# Side-chain changes in a nanobody against a DUF4926 domain-containing protein

The target was a DUF4926 domain-containing protein from a Rubrobacteraceae bacterium.

Target sequence: MAQSVKKTGGYEAFDIVHLPEAVPDAGLEAGQPAVVDSVYDDGRGNTMLLAEISRQHEDPTVVLLDIEVKDDGTLKIVSYSTMSA

Starting nanobody, numbered sequentially: QVQLVESGGGSVQAGGSLRLSCAASGSTSGIIRMGWFRQAPGKEREGVAALDTGNGIAYYADSVKGRFTVSLDNAKNTVYLQMNSLKPEDTALYYCAAKVSLDSSGRYRRTKIYWGQGTQVTVSA

Predicted starting complex, target first:
């Protein structure tokens, strides 16, 4: 069997997710698309997404978000970090 | 499959310097970004620095700008993190990461991040 990215909580790497809420300090709006870079377990039984929003024009930035997938399937932003040129 | 091996961690006094290295091997032709994350006990993992391999743009967390420099040796597939003016708050487990484009025939951009095992950096007052 070919090894594939295994979905956890209905998500896998390469998925697009939409932010459940704005992140004003990072200039991000609710509903904005982000790319799932990884799906992981936080060691406490929670399914987590490492998601990314990047821009490469004029003000290059990368925002990485740790997003919890709740039991009811809703998303919660747990933390974020920003890197800029 | 990409394998990442970090080295260069250690203990240093505040104000000191360290240079981390991360050698990539395996299917490295798809790597589009290499970089560094860190995680201190009781804190969330955060991005530190990253380098886009195609256009050479380097990205830094605000907390490290002017002190840390990320660079790449293409011949060795090795990314470096030069850390100067180290502070106790820089103490963390540092992870190398490589973002690989998994080109599809399709309509979607597809990427995956591979992680190293981490190397400890400890900065004493």
């Amino acid at each position: 069997m070919a090894q594939s990215v295994k979905k956890t909580g209905g998500y896998e790497a390469f998925d697009i997710v939409h932010l459940p809420e704005a992140v004003p300090d990072a200039g991000l709006e609710a509903g904005q698309p982000a790319v799932v870079d990884s799906v992981y377990d936080d060691g406490r039984g929670n399914t987590m997404l490492l998601a990314e929003i990047s821009r490469q024009h004029e003000d290059p930035t990368v925002v990485l978000l740790d997003i919890e997938v709740k039991d009811d399937g809703t998303l919660k932003i747990v933390s974020y970090s920003t890197m800029s040129a | 499959q990409v394998q990442l091996v970090e080295s260069g961690g250690g203990s240093v006094q505040a104000g000191g310097s360290l240079r981390l290295s991360c050698a990539a091997s395996g299917s490295t032709s798809g790597i589009i970004r290499m970089g560094w994350f860190r995680q201190a006990p009781g804190k969330e993992r955060e991005g530190v620095a990253a380098l886009d391999t195609g256009n050479g743009i380097a990205y830094y967390a605000d907390s490290v700008k002017g002190r840390f420099t990320v660079s790449l040796d293409n011949a060795k597939n090795t990314v470096y993190l030069q850390m100067n003016s180290l502070k106790p708050e820089d103490t963390a487990l540092y992870y190398c990461a490589a973002k690989v484009s998994l080109d599809s025939s399709g309509r979607y951009r597809r990427t995956k991040i591979y992680w190293g095992q981490g190397t400890q950096v400890t900065v004493s007052a």

Every structure and effect on binding described here came from computation, not experiment.

## I57Y

Binder I57, in CDR2, lay against target loop residue P60. The model indicated that tyrosine there likely weakened binding. The mutant had no reliable pose, perhaps because the larger ring fitted poorly beside the proline.

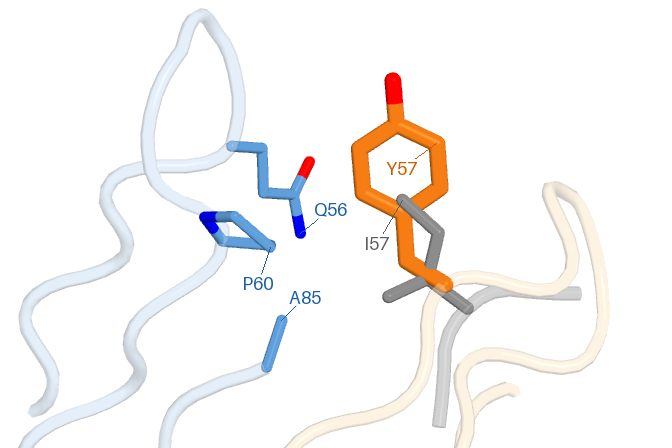
I57Y near target Q56, P60 and A85, with the old side chain gray, the new one orange and target residues blue. The close-ups each come from a single predicted structure, whose polar contacts are dashed; a bond that most other predictions lack is treated as absent in the text.

## R33I, N55T and I113L

Binder R33 (CDR1) formed a salt bridge with target E52 and touched V62. N55 (CDR2) hydrogen-bonded to target Q56, and I113 (CDR3) rested on target D37. With all three changed, the complex was predicted to be far less stable. No dependable pose emerged. Isoleucine cannot form the salt bridge, but the changes' effects could not be separated.

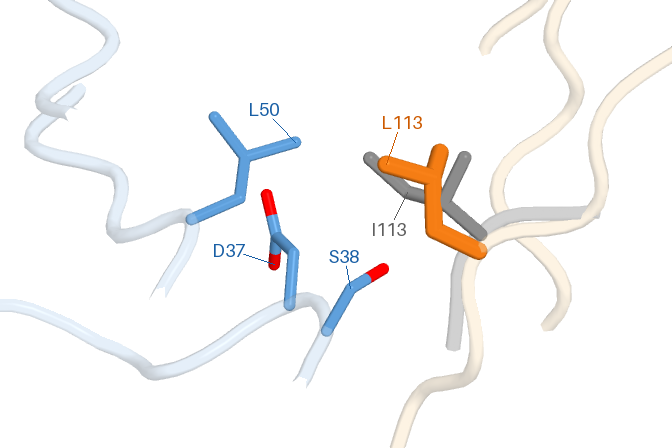
I113L overlaid on the earlier pose, near target D37, S38 and L50.

## T111W

Binder T111, in CDR3, hydrogen-bonded to target D37. Predicted affinity improved with tryptophan, and this mutant became the reference. W111 packed against target strand residues F14, V35 and D37 and hydrogen-bonded to the backbone of V36 and D37. The indole probably suited this site because it combines a broad nonpolar face with a hydrogen-bond donor.

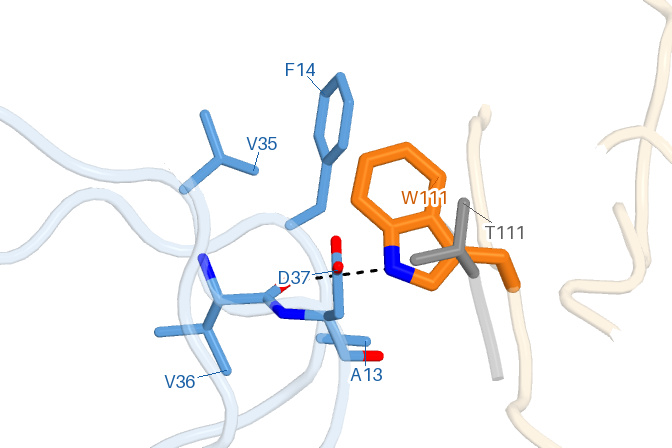
T111W in the new pose, beside target A13, F14, V35, V36 and D37.

## R107V

Binder R107, in CDR3, had no consistent target contact. According to the model, valine likely left binding about the same, and the change was not kept. V107 made no lasting contact either, suggesting that the charge here mattered little.

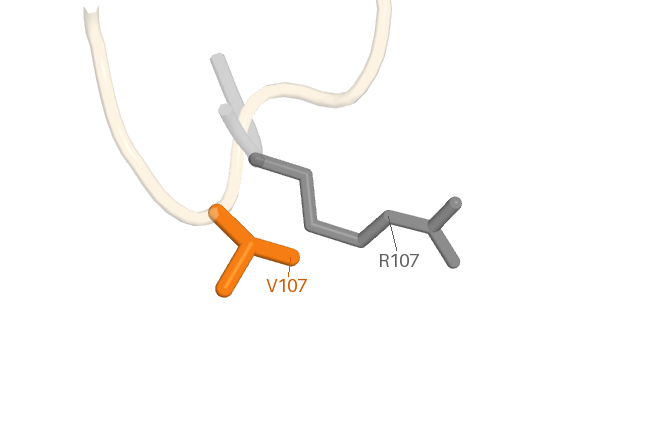
R107V, with no target residue close enough to draw.

## D52R

Binder D52, in CDR2, only grazed target Q56 in the reference. With arginine in its place, the modelled complex was much less stable. The pose became uncertain. So faint a contact did not explain the loss, though a long, positive side chain may have disturbed the loop.

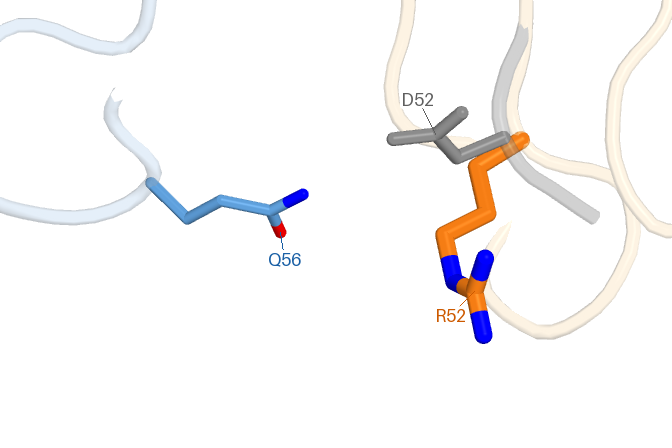
D52R overlaid on the earlier pose, near target Q56.

## Y59W

Binder Y59, in CDR2, packed against target P60, T61, V62, M83 and S84. Predicted affinity fell sharply with tryptophan. The model could not place the mutant with confidence, suggesting that this site suited the shape of tyrosine rather than any aromatic ring.

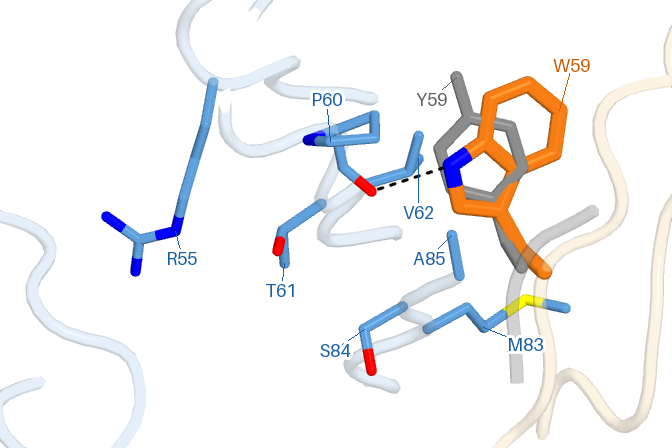
Y59W among target R55, P60, T61, V62, M83, S84 and A85.

## T53L

Binder T53, in CDR2, made no persistent target contact. By the model's account, leucine likely had little effect on binding, and the reference stood. L53 also stayed clear of the target, so its nonpolar surface presumably found nothing there to cover.

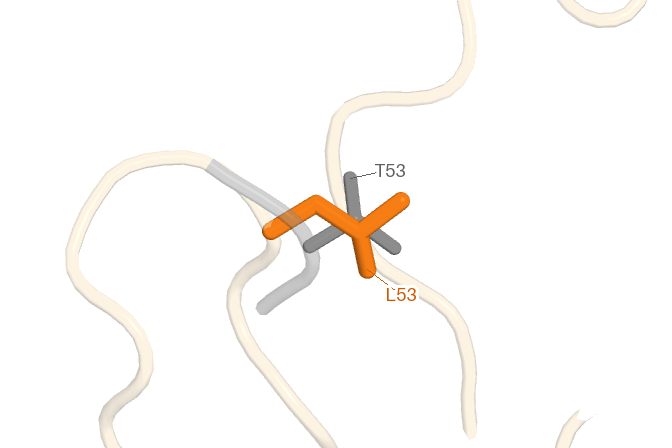
T53L, with no target residue within drawing range.

## G30R, Y108T and R110P

Binder G30 (CDR1), Y108 and R110 (both CDR3) lacked regular target contacts in the reference. With these changes, the complex was expected to be about as stable as before, and the mutant was set aside. R30 and T108 remained out of contact. P110 packed on target F14, a nonpolar pairing that brought no evident net gain.

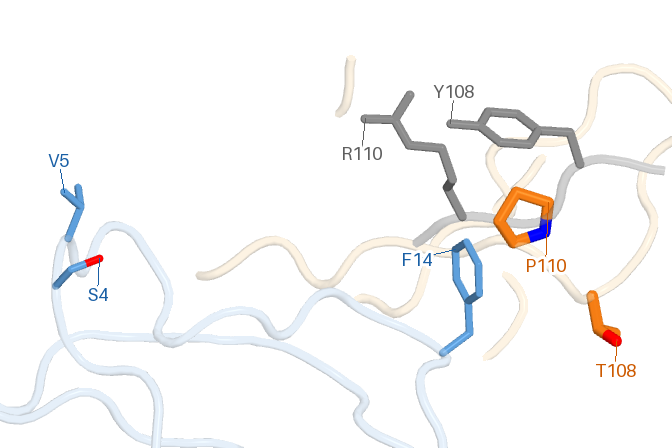
R110P and Y108T near target S4, V5 and F14.

## R33Y

Binder R33 formed the salt bridge with target E52. Predicted affinity dropped steeply with tyrosine. No trustworthy pose was found. This single change suggested that E52 needed a positive partner, which a neutral ring could not supply.

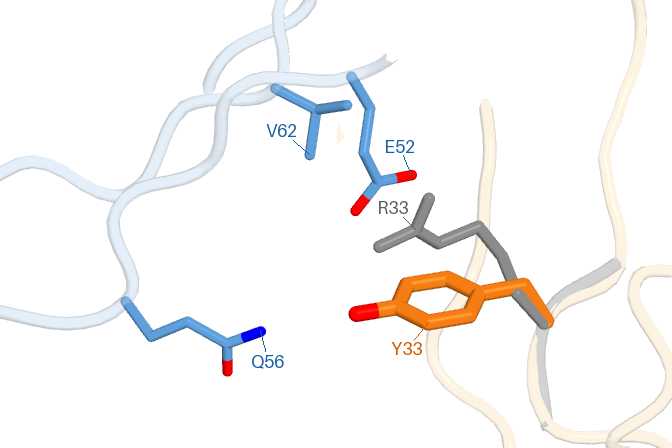
R33Y overlaid on the earlier pose, near target E52, Q56 and V62.

## R33N, R110T and I113G

Binder R33 paired with target E52, R110 had no stable contact, and I113 lay on target D37. The model suggested that the three changes together likely diminished binding.

N33 and G113 lost touch with the target, T110 brushed F14, and the pose shifted. In the binder framework, E44 left target S79, R45 lost its salt bridge to D66, and G47 lost its backbone hydrogen bond to S81. Binder F37, Q39 and E44 gained contacts with target L50, Y40 and D66, respectively. The new packing apparently did not repay the lost interactions.

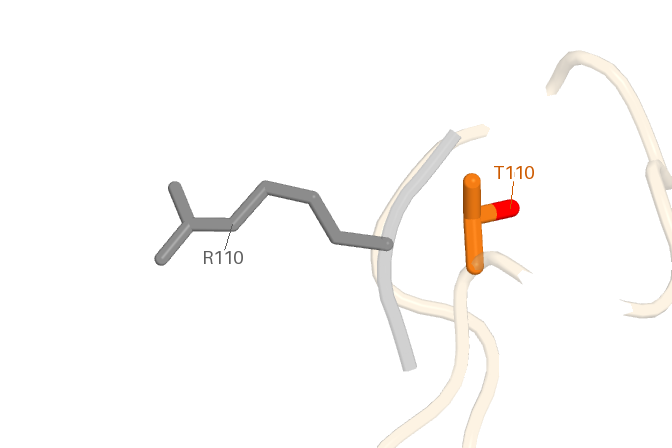
R110T in the new pose, with no target residue near enough to draw.

## D52H

Binder D52 lightly touched target Q56. With histidine there, the computed complex was far less stable. Its pose was unreliable. Histidine and arginine both add bulk and remove the negative charge, so either property might have been responsible; the contacts did not reveal which.

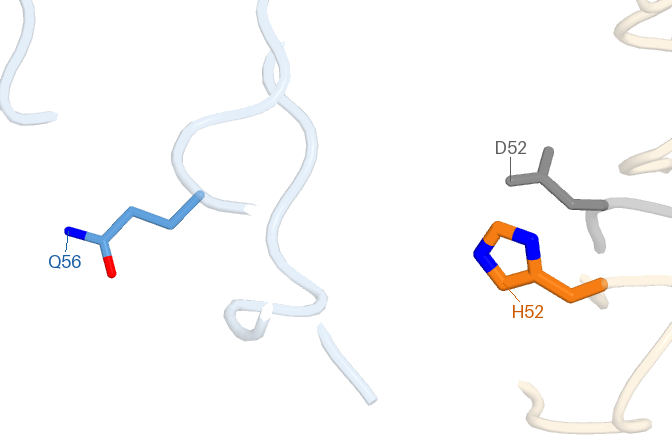
D52H near target Q56.

## G30R, A58V and Y108T

Binder G30 and Y108 had no sustained target contact, while A58, in CDR2, skimmed target S84 and A85. Predicted affinity rose, and the mutant became the reference. V58 touched the same residues just as lightly, and R30 and T108 gained no contacts, leaving the improvement unexplained. G30R and Y108T had been neutral alongside R110P, which hinted at a role for A58V, but it was never tested alone.

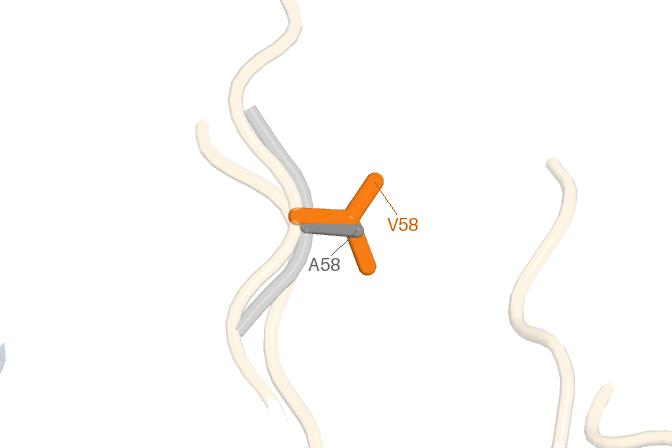
A58V, with no target residue close enough to show.

## R33Y, Y59W and W111Y

Binder R33 paired with target E52, and Y59 covered target P60 to V62, M83 and S84. W111 packed on target A13, F14, V35 and D37 and hydrogen-bonded to the D37 backbone. In the model, these changes likely weakened binding severely. No convincing pose remained. R33Y and Y59W had each been very damaging alone, so little could be inferred about W111Y.

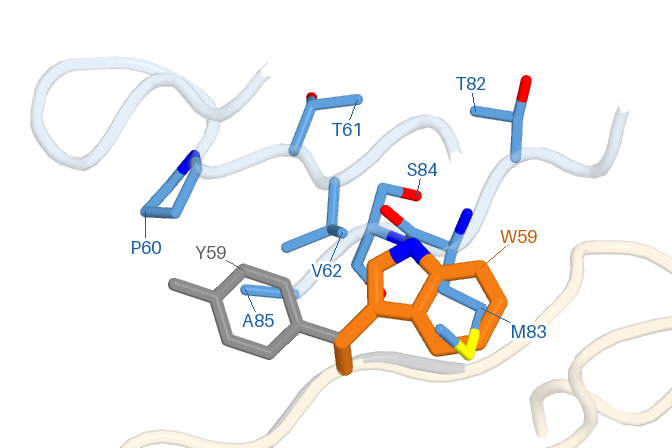
Y59W overlaid on the earlier pose, among target P60 to V62 and T82 to A85.

## R107V, R110G and I113L

Binder R107 and R110 had no firm target contacts, and I113 lay against target D37 and S38. With these CDR3 changes, the complex was predicted to be more stable, and the mutant became the reference.

V107 stayed out of contact, G110 grazed target F14, and L113 packed on S38 without D37. Binder T108 now rested on F14, while W111 packed on target V36 and moved its hydrogen bond from the D37 backbone to that of V36. A flexible glycine may have let the loop settle, although no change could be credited individually.

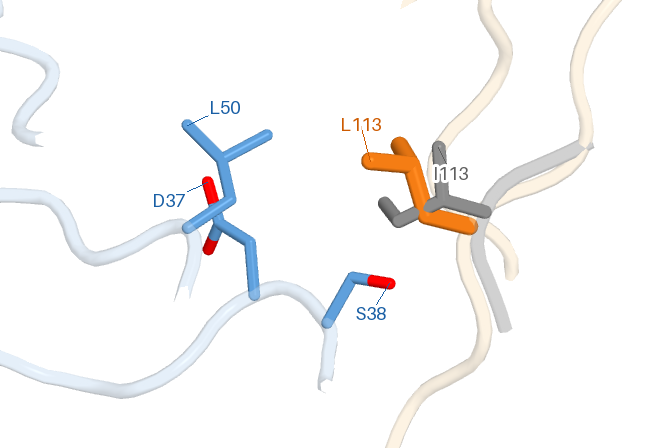
I113L near target D37, S38 and L50.

## Y59V, G110Q and W111N

Binder Y59 covered its patch around target V62 and M83, and G110 brushed target F14. W111 packed on target F14, V35, V36 and D37 and hydrogen-bonded to the V36 backbone. Predicted affinity for this mutant was far below the reference. Its placement was uncertain. Replacing both large rings with small side chains probably removed too much packing, though G110Q may also have contributed.

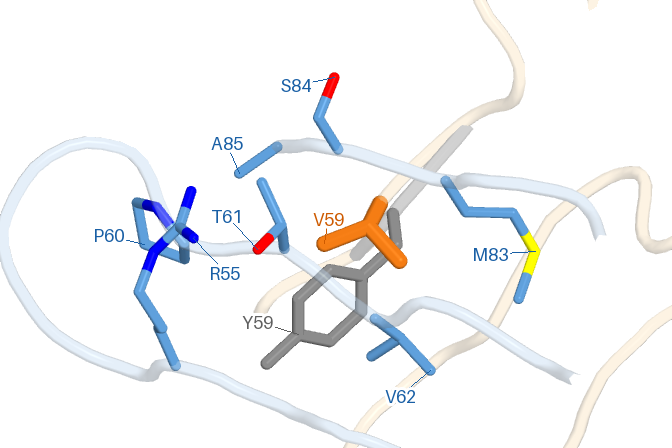
Y59V overlaid on the earlier pose, among target R55, P60 to V62 and M83 to A85.

## R109I

Binder R109, in CDR3, made only glancing contact with target F14. The model indicated that isoleucine likely enhanced binding, and the change was kept. I109 touched F14 just as faintly, and binder W111 stopped packing on target V36, so the contacts did not explain the gain. A nonpolar neighbour may simply have suited the phenylalanine better.

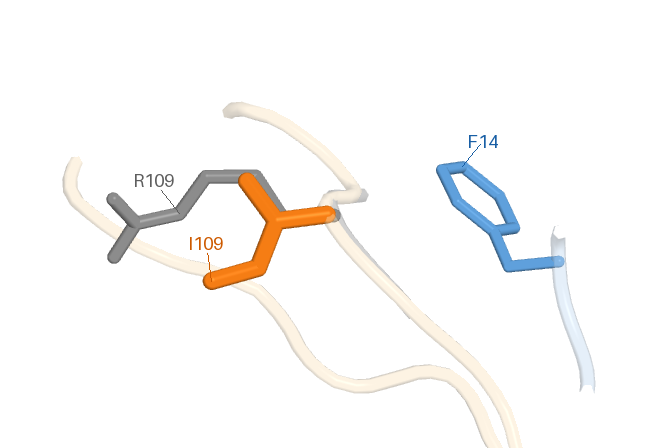
R109I beside target F14.

## The final design

The best design carried G30R, A58V, R107V, Y108T, R109I, R110G, T111W and I113L. It was predicted to bind far better than the starting nanobody, with a confidently modelled interface.

Final sequence: QVQLVESGGGSVQAGGSLRLSCAASGSTSRIIRMGWFRQAPGKEREGVAALDTGNGIVYYADSVKGRFTVSLDNAKNTVYLQMNSLKPEDTALYYCAAKVSLDSSGVTIGWKLYWGQGTQVTVSA

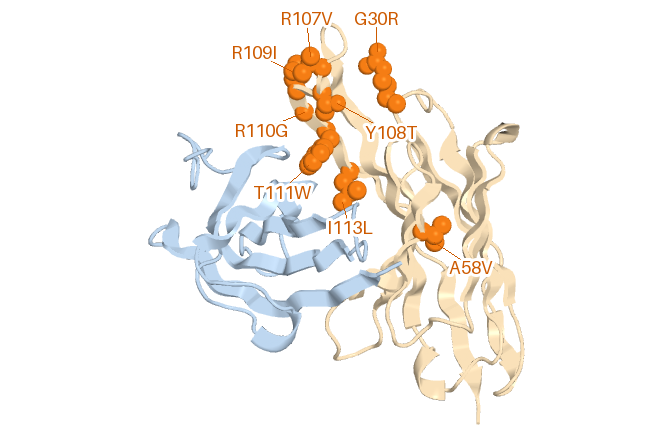
The final complex, with the target pale blue, the binder pale orange and changed side chains as orange spheres.

## What this target wanted from a binder

The predictions favored tryptophan at binder position 111, covering target A13, F14, V35 and D37 and hydrogen-bonding to the neighbouring backbone. They also favored tyrosine at 59, against target P60 to V62, M83 and S84, and arginine at 33, paired with target E52. Binder K99, never varied, added salt bridges to target D37 and E52. Near target F14 and S38, the preferred CDR3 had uncharged side chains at positions 108 to 110 and leucine at 113, though only I109 was tested alone.

The binder framework supplied untested support: F37 and W115 packed on target L64 and L50, R45 paired with target D66, and G47, Y60 and K65 hydrogen-bonded along the target's C-terminal stretch.

The predictions argued against removing the positive charge at binder position 33, replacing D52 with arginine or histidine, enlarging I57 to tyrosine or Y59 to tryptophan, and shrinking the rings at 59 and 111 together.